Design review: an antibody Fv against a YokE-like PH domain

The starting design was an Fv set against a YokE-like PH domain-containing protein from Bacillaceae.

Target: MELERHQYVKFRREMDPINLEQKHIEDVCYVSLYEDKIVTEEQEYKIHQVFDLSYRMLSEEYGFFYLHTSKGVMTLNVKDEPIEFIKKFREVEQK

Starting design: VH: QVQLQQSGAELVRPGTSVKMSCKAAGYTDIVLLIGWIKQRPGHGLEWIGDIANFLDIINYNEKFKVKATLTADTSSVTAYMQLSSLTSEDSAIYYCTRERLDEKVYWGQGTLVTVSA VL: DIVMTQSPSSLAMSVGQKVTLSCKSSQSLLDILNRLNFFAWYQQKPGQSPKMLVYFASKRASGVPDRFIGSGSGTDFTLTISSVQAEDLADYFCQQISPFTSTFGAGTKLELK

Predicted complex (target, then binder):
């Protein structure tokens, strides 16, 4: 059962075929918290592989969300503070 | 591999302006937050500000808000810093960095600015 | 404004000795949600750009020898070099990163006897 989710974005470039200019596309993605795992579009982490979560906003609209994992720090681009996700993670962590 | 390539050394007169560049060679990531850092002998490292123009993100250290202007070219991966009203206090090496708080922080080679009468 | 104070300002050591470098912030770098410090250590050799050694206070950057050990939390941070090598001659800087700003310490110069 999904306990919490938070939106993140992935950016990619496309060539504008009319103007022959690059344009930037935001793909909406979600990171999801479960009792036993955290799931991104790219990878699944067992809850014990995730040591902590932290974030740094760069503006009111964009920031970095850091997953501190056994495989390194994984960084997600977020549009708002992942406050509820972090709080829920810490409730699961205390189990 | 992302590499940051900075423009060449500048020898300039007081009261003029200088504009330097920082290009991310091998760029594959659209979100590129470029920080700028001043280093003078005996004064350590001073953070000037950062920019990700694609996202309309510009942050300045208040100390440098009048001195420095950060811009970026949205069609390439080049960031720029302009320093205005140059004085001898502006003689320094200026670095650009890719700011991400994870292990993949990159530093340019630095741009030496010498302000000489 | 957060002030980062490094000590000592300079240090002379022999190869193989243990070195401990200190960096103290004027304010805690922790808050309610961010339990890990946004804090880094850099090495700068003469004529070169700074190179990150440690990030998040204690995580070694890729390719950094395991003799470099970052520790500390809140206001007090330490970089330990467990057995100094000749190539460790450099300046060492700490950096804090907070929302929308960053500051560096003044540095510690490591010299070999």
């Amino acid at each position: 059962m999904e306990l919490e989710r938070h939106q993140y974005v992935k950016f990619r470039r496309e060539m504008d075929p009319i103007n022959l200019e690059q344009k930037h596309i935001e793909d909406v993605c979600y990171v999801s918290l479960y009792e036993d795992k955290i799931v991104t579009e790219e990878q699944e982490y067992k809850i014990h592989q995730v040591f902590d979560l932290s974030y740094r906003m760069l503006s009111e609209e964009y920031g970095f969300f850091y997953l501190h994992t056994s495989k390194g720090v994984m960084t997600l681009n977020v549009k708002d503070e992942p406050i509820e996700f972090i709080k829920k993670f810490r409730e699961v962590e205390q189990k | 591999q992302v590499q940051l390539q900075q423009s060449g050394a500048e020898l300039v007169r007081p009261g003029t302006s200088v504009k330097m560049s920082c290009k991310a060679a091998g760029y594959t990531d659209i979100v590129l937050l470029i920080g700028w850092i001043k280093q003078r002998p005996g004064h350590g490292l001073e953070w000037i500000g950062d920019i990700a123009n694609f996202l309309d993100i510009i942050n300045y250290n208040e100390k440098f808000k009048v001195k420095a202007t950060l811009t970026a070219d949205t069609s390439s991966v080049t960031a720029y810093m302009q320093l205005s009203s140059l004085t001898s206090e502006d003689s320094a090496i200026y670095y650009c960095t890719r700011e991400r708080l994870d292990e993949k922080v990159y530093w340019g080679q630095g741009t030496l600015v010498t302000v000489s009468a | 404004d957060i002030v980062m104070t490094q000590s000592p300002s300079s240090l002379a050591m022999s190869v193989g000795q243990k070195v401990t470098l200190s960096c103290k912030s004027s304010q805690s770098l922790l808050d309610i949600l961010n339990r890990l410090n946004f804090f880094a250590w850099y090495q700068q050799k003469p004529g070169q750009s700074p190179k990150m050694l440690v990030y998040f206070a204690s995580k070694r950057a890729s390719g950094v020898p395991d003799r470099f050990i970052g520790s500390g939390s809140g206001t007090d941070f330490t970089l330990t070099i467990s057995s100094v090598q000749a190539e460790d001659l450099a300046d060492y800087f700490c950096q804090q990163i907070s929302p929308f700003t960053s500051t560096f310490g003044a540095g510690t110069k490591l010299e070999l006897k």

All structures and binding effects here came from prediction, not from laboratory tests. Binder residues are marked HC (heavy chain) or LC (light chain) and numbered sequentially along each chain; unmarked residues belong to the target.

The Fv lay mostly across the target's strands. CDR-H1 and CDR-H2 covered Phe11, His24 and Leu58, while CDR-H3 reached Tyr66, Val73 and Thr75. The light chain met the stretch from Asp52 to Leu58, along with His68 and the helical Arg90.

Candidate 1. Modeling suggested that, with tryptophan in place of HC Tyr27, tryptophan in place of LC Asn34 and glutamine in place of LC Leu36, the binder lost much affinity. The original residues had touched Arg13, the Tyr55 backbone and His68, respectively. No reliable pose emerged, though a bulky indole may have fitted poorly where the small asparagine had hydrogen-bonded.

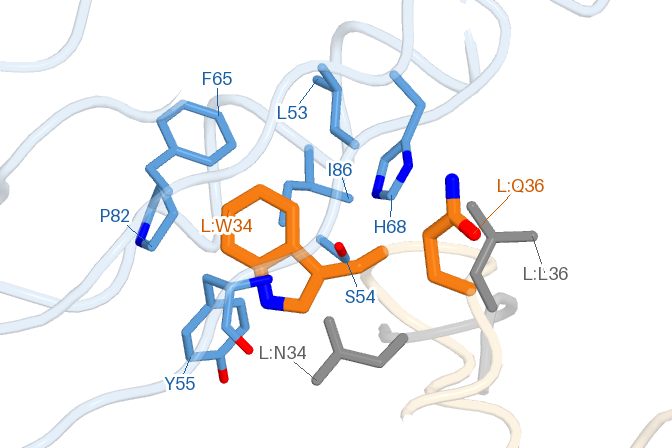
LC Trp34 and LC Gln36 overlaid on the earlier pose near Ser54, Tyr55 and His68, with old side chains gray, new ones orange and target residues blue. Dashes in these pictures mark polar contacts in a single prediction; the discussion ignores those that don't recur across predictions.

Candidate 2. Lysine in place of HC Phe54, threonine in place of HC Asp102 and leucine in place of framework LC Tyr55 pushed predicted binding sharply downward. The phenylalanine had rested on Phe11 and His24, the others on Val73, and the aspartate had bonded to Thr75. Charge beside Phe11 was plausibly costly, but the new pose was too uncertain to tell.

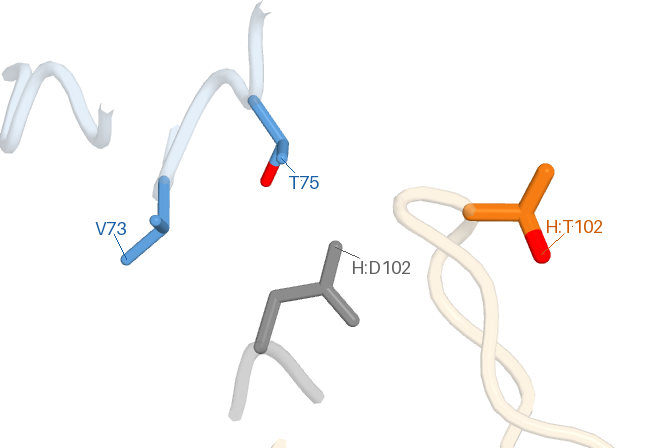
HC Thr102 overlaid on the earlier pose near Val73 and Thr75.

Candidate 3. Introducing tyrosine in place of HC Leu33, leucine in place of HC Phe54 and tyrosine in place of LC Phe100 decreased predicted affinity. Both tyrosines replaced nonpolar partners of Leu58, perhaps crowding it with larger, more polar groups. The complex could not be placed with confidence.

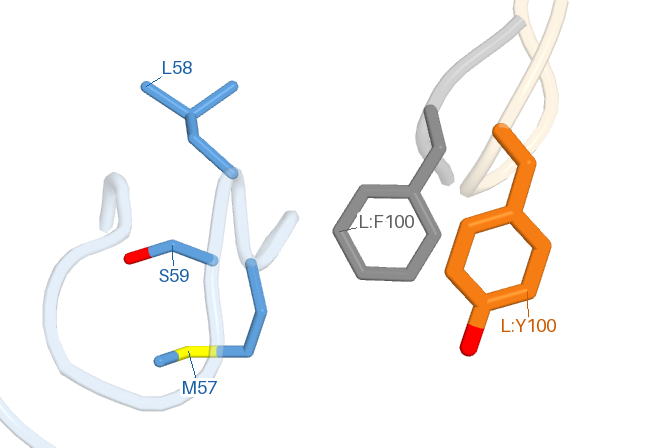
LC Tyr100 overlaid on the earlier pose near Met57, Leu58 and Ser59.

Candidate 4. With methionine in place of HC Ile57 and lysine in place of HC Asp102, computed affinity went far down. The isoleucine had leaned on Leu58, and lysine could not accept a hydrogen bond from Thr75 as aspartate could. Without a dependable pose, the cause stayed open.

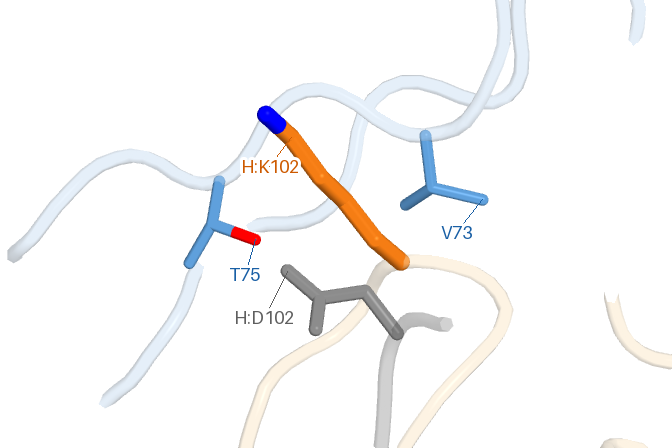
HC Lys102 with Val73 and Thr75.

Candidate 5. For tryptophan in place of HC Tyr27 and valine in place of LC Leu36, predicted affinity improved over the incumbent. The tryptophan only grazed Arg13, and the shorter valine kept His68 but left Asp52. These thinner contacts did not explain the gain. Both changes were carried forward.

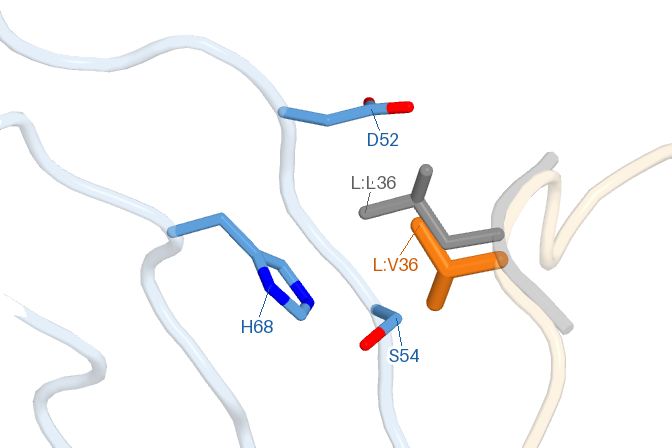
LC Val36 with Asp52, Ser54 and His68.

Candidate 6. Modeling suggested that aspartate in place of HC Ile30, leucine in place of HC Phe54 and glycine in place of LC Arg35 cost the binder much affinity. The HC residues had covered Phe11 and His24, and in the starting design the arginine had formed salt bridges with Asp52 and Glu93. Glycine could offer no such pairing, though no trustworthy pose confirmed this as the cause.

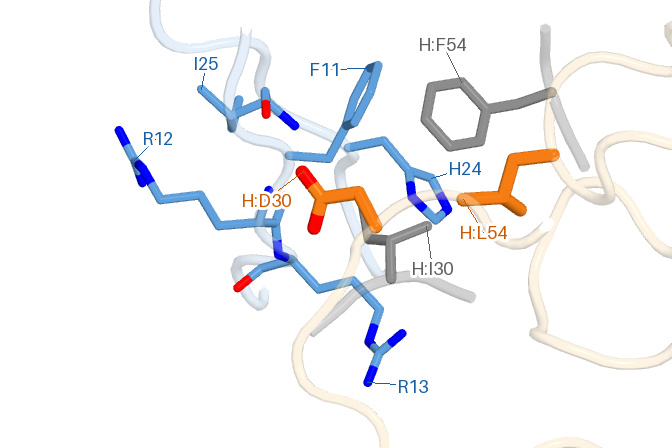
HC Asp30 and HC Leu54 overlaid on the earlier pose near Phe11, Arg13 and His24.

Candidate 7. Valine in place of HC Glu99, valine in place of LC Ile32 and histidine in place of LC Phe56 drove expected binding steeply downward. The first two positions had only brushed the target, whereas the phenylalanine had lain against Tyr66, His68 and Val73. A smaller, polar ring may have suited that patch less well, but the pose was unresolved.

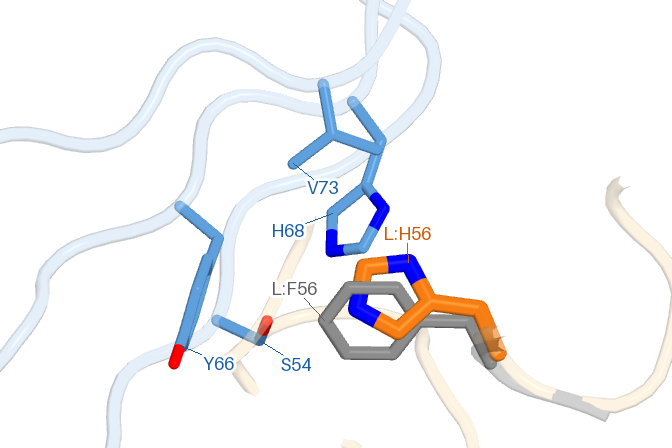
LC His56 overlaid on the earlier pose near Tyr66, His68 and Val73.

Candidate 8. Introducing aspartate in place of HC Ile30, aspartate in place of LC Leu33 and arginine in place of LC Lys59 increased predicted affinity. HC Asp30 traded packing around Phe11 for a hydrogen bond to Asn77. LC Asp33 left Ile83, added a hydrogen bond to Tyr55 and kept the backbone bond to Arg90. LC Arg59 reached the Thr69 backbone. The new polar contacts may together have outweighed the lost packing, and this became the incumbent.

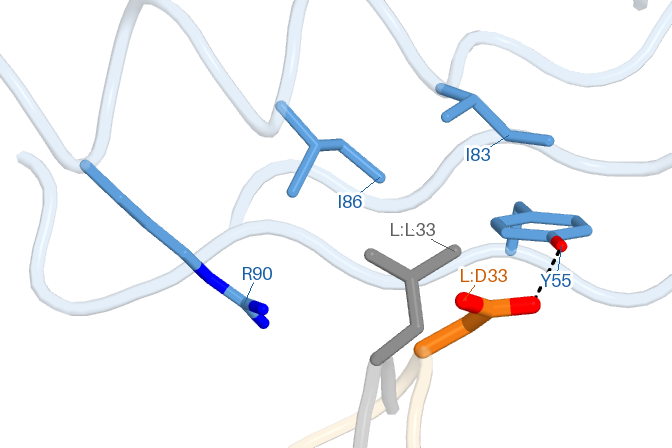
LC Asp33 with Tyr55, Ile83 and Arg90.

Candidate 9. With leucine in place of HC Phe54, glutamine in place of LC Asn34 and leucine in place of LC Val36, modeled affinity went down. HC Leu54 kept His24 but lost Phe11, and LC Leu36 slipped off His68. LC Gln34 retained the Tyr55 backbone bond and added one to Arg90. Although Arg56 gained salt bridges, HC Arg100 let go of Phe64, Tyr66 and Thr75, which may have mattered more.

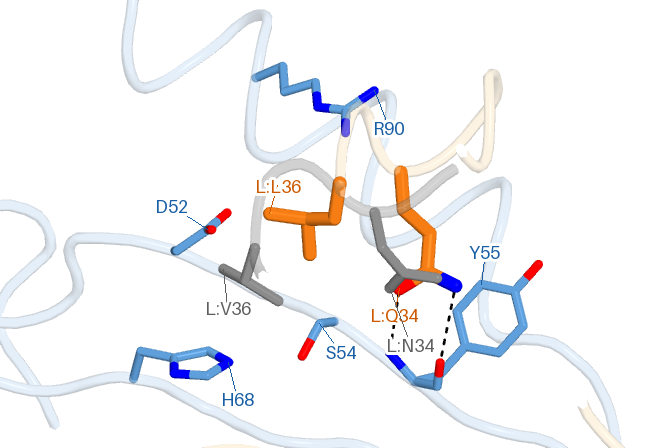
LC Gln34 and LC Leu36 with Asp52, Tyr55, His68 and Arg90.

Candidate 10. For leucine in place of HC Phe54, aspartate in place of HC Leu101 and glutamine in place of LC Asn34, computed affinity improved over the incumbent. The pose shifted, and HC Leu54 now held both Phe11 and His24. HC Leu101 had scarcely met Tyr66, but the aspartate lay against Val73 and took over the Thr75 hydrogen bond from HC Asp102. LC Gln34 again linked Tyr55 and Arg90, and HC Glu99 paired with Arg56.

The contrast with candidate 9 pointed to HC Asp101, retention of LC Val36, or both. All three changes were kept.

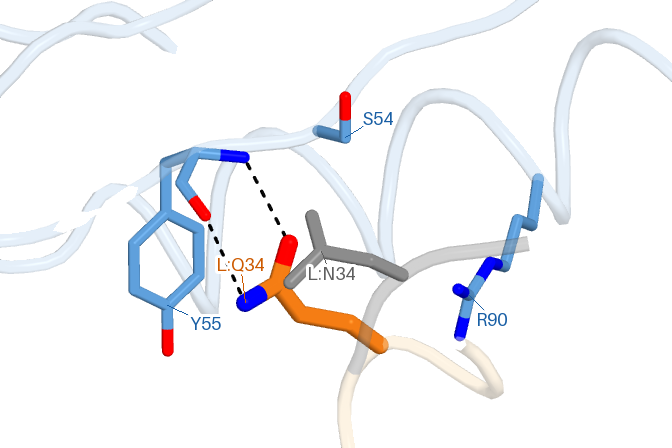
LC Gln34 with Ser54, Tyr55 and Arg90.

Candidate 11. Modeling suggested that, given proline in place of HC Leu55, lysine in place of HC Glu103 and glutamine in place of LC Arg59, the binder lost much affinity. Proline preserved the packing on Phe11 and Tyr62, while lysine moved from Val73 to His68. Neutral glutamine forfeited the salt bridge the arginine had by then formed with Asp52. The pose also shifted, pulling CDR-H1 off Arg13, so losses on both chains probably contributed.

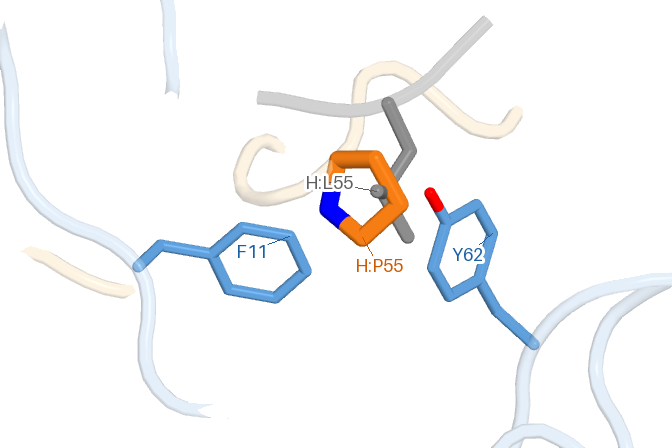
HC Pro55 with Phe11 and Tyr62.

Candidate 12. Valine in place of HC Thr28, arginine in place of HC Leu54 and glutamate in place of HC Asp101 pushed predicted binding far downward. HC position 28 stayed marginal. The arginine bonded to His24 but left Phe11 and brought positive charge near Arg13, a likely repulsion. The longer glutamate kept Val73 but missed the Thr75 bond.

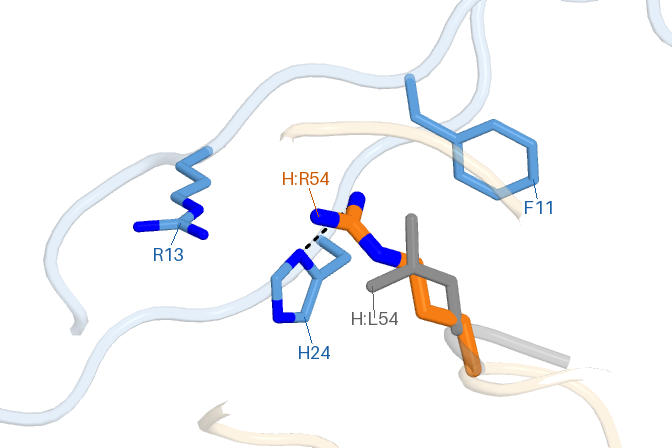
HC Arg54 with Phe11, Arg13 and His24.

Candidate 13. Introducing threonine in place of HC Arg100 and serine in place of LC Arg59 greatly decreased expected affinity. HC Arg100 had stretched over Phe64 and Thr75, hydrogen-bonding to Tyr66, Asn77 and the Thr75 backbone, while LC Arg59 had paired with Asp52. Neither replacement held a steady contact, presumably for lack of reach, although LC Arg35 picked up Asp52.

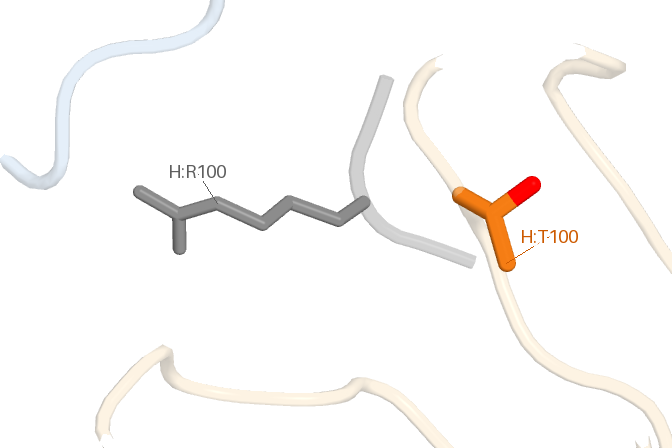
HC Thr100, with the old binder overlaid on the new pose and no target residue near enough to draw.

Candidate 14. With isoleucine in place of LC Tyr55, lysine in place of LC Arg59 and methionine in place of LC Ile97, predicted affinity fell steeply. Isoleucine lost the tyrosine's packing on His68, lysine made no bridge to Asp52 here, and methionine remained at the fringe of Arg56. Removing the framework ring may have loosened this edge.

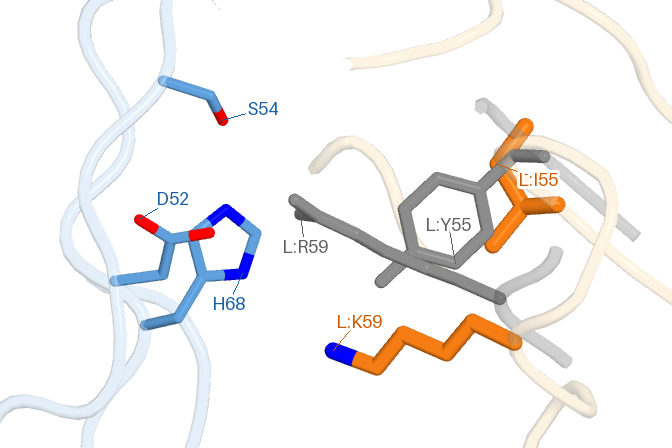
LC Lys59 and LC Ile55 with Asp52, Ser54 and His68.

Candidate 15. For arginine in place of HC Val31 and alanine in place of HC Leu33, modeled affinity dropped far below the incumbent's. The valine had nestled among Phe11, Phe64 and Asn77, and the leucine against Leu58. No credible pose was found, but a long cation and a bare methyl seemed poor matches for these largely nonpolar spots.

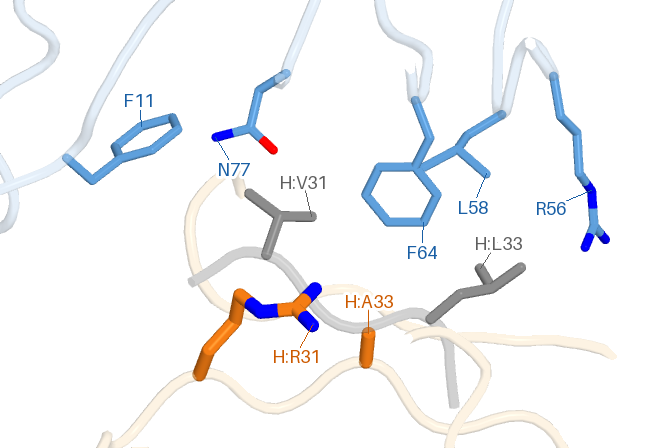
HC Arg31 and HC Ala33 overlaid on the earlier pose near Phe11, Leu58, Phe64 and Asn77.

Candidate 16. Modeling suggested that, with tyrosine in place of HC Trp27 and tyrosine in place of HC Arg100, the binder lost affinity. HC Tyr27 fell away from Arg13, and HC Tyr100 only skimmed Tyr66 and Thr75. Aromatic bulk apparently could not replace arginine's hydrogen bonds, and neighboring HC Asp101 lost its Thr75 bond too.

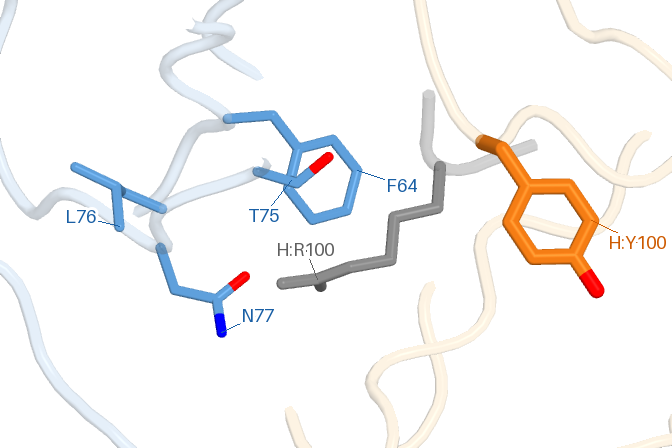
HC Tyr100 with Phe64, Thr75 and Asn77.

Candidate 17. Tyrosine in place of HC Trp27, glutamate in place of HC Arg100 and glycine in place of HC Asp102 sent computed binding sharply downward. This time the tyrosine stayed on Arg13. Glutamate made no lasting contact, and glycine gave up the aspartate's packing on Tyr66 and bond to His68, suggesting that the damage lay in CDR-H3.

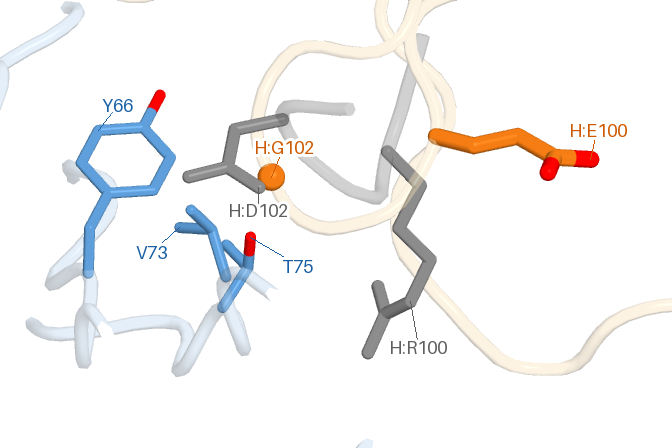
HC Glu100 and HC Gly102 near Tyr66, Val73 and Thr75, with the old binder overlaid on the new pose.

Candidate 18. Introducing tyrosine in place of HC Asp29, lysine in place of LC Arg59 and leucine in place of LC Phe100 left predicted affinity about unchanged. Tyrosine exchanged the Arg13 salt bridge for packing on Arg12 and Arg13, keeping Phe11 and His24. Lysine preserved the Asp52 bridge, and leucine kept only Leu58 of the stretch from Met57 to Glu60. Gains and losses may have canceled, and the incumbent stood.

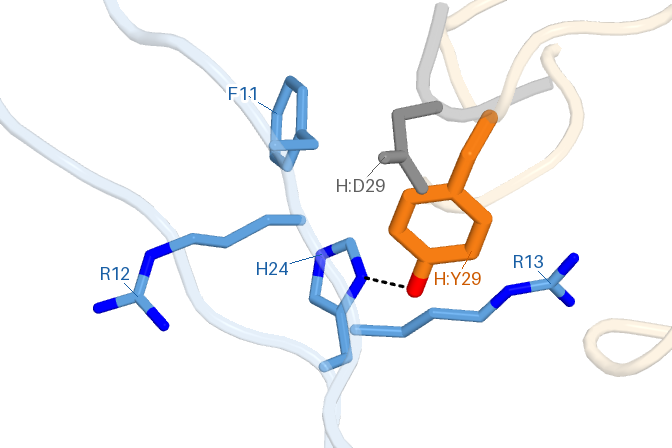
HC Tyr29 with Phe11, Arg12, Arg13 and His24.

The best design was candidate 10, with a confidently modeled interface and predicted binding far better than the start. It carried HC Trp27, HC Asp30, HC Leu54, HC Asp101, LC Asp33, LC Gln34, LC Val36 and LC Arg59.

Final design: VH: QVQLQQSGAELVRPGTSVKMSCKAAGWTDDVLLIGWIKQRPGHGLEWIGDIANLLDIINYNEKFKVKATLTADTSSVTAYMQLSSLTSEDSAIYYCTRERDDEKVYWGQGTLVTVSA VL: DIVMTQSPSSLAMSVGQKVTLSCKSSQSLLDIDQRVNFFAWYQQKPGQSPKMLVYFASRRASGVPDRFIGSGSGTDFTLTISSVQAEDLADYFCQQISPFTSTFGAGTKLELK

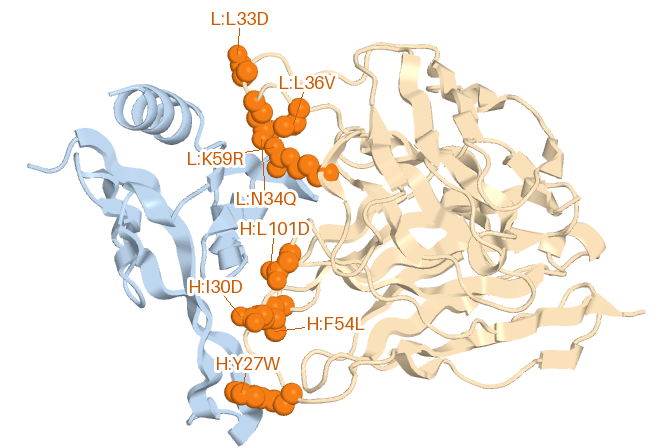
The final complex, with the target pale blue, the binder pale orange and side chains that differ from the start as orange spheres.

The predictions favored a polar CDR-H3 across the target's strands: HC Glu99 against Arg56, HC Arg100 reaching Phe64, Thr75 and Asn77, HC Asp101 at Thr75, and HC Asp102 at His68. Beside it, they favored nonpolar side chains at HC positions 31, 33, 54 and 55, covering Phe11 and Leu58. On the light chain, they favored LC Gln34 between Tyr55 and Arg90, a small LC Val36, rings at LC positions 55 and 56, and a cation at LC position 59 for Asp52.

Because changes always came in groups, the cautions were inferences. The predictions argued against replacing HC Arg100, placing positive charge at HC positions 31 or 54 near Phe11, and stripping the acidic side chains from CDR-H3.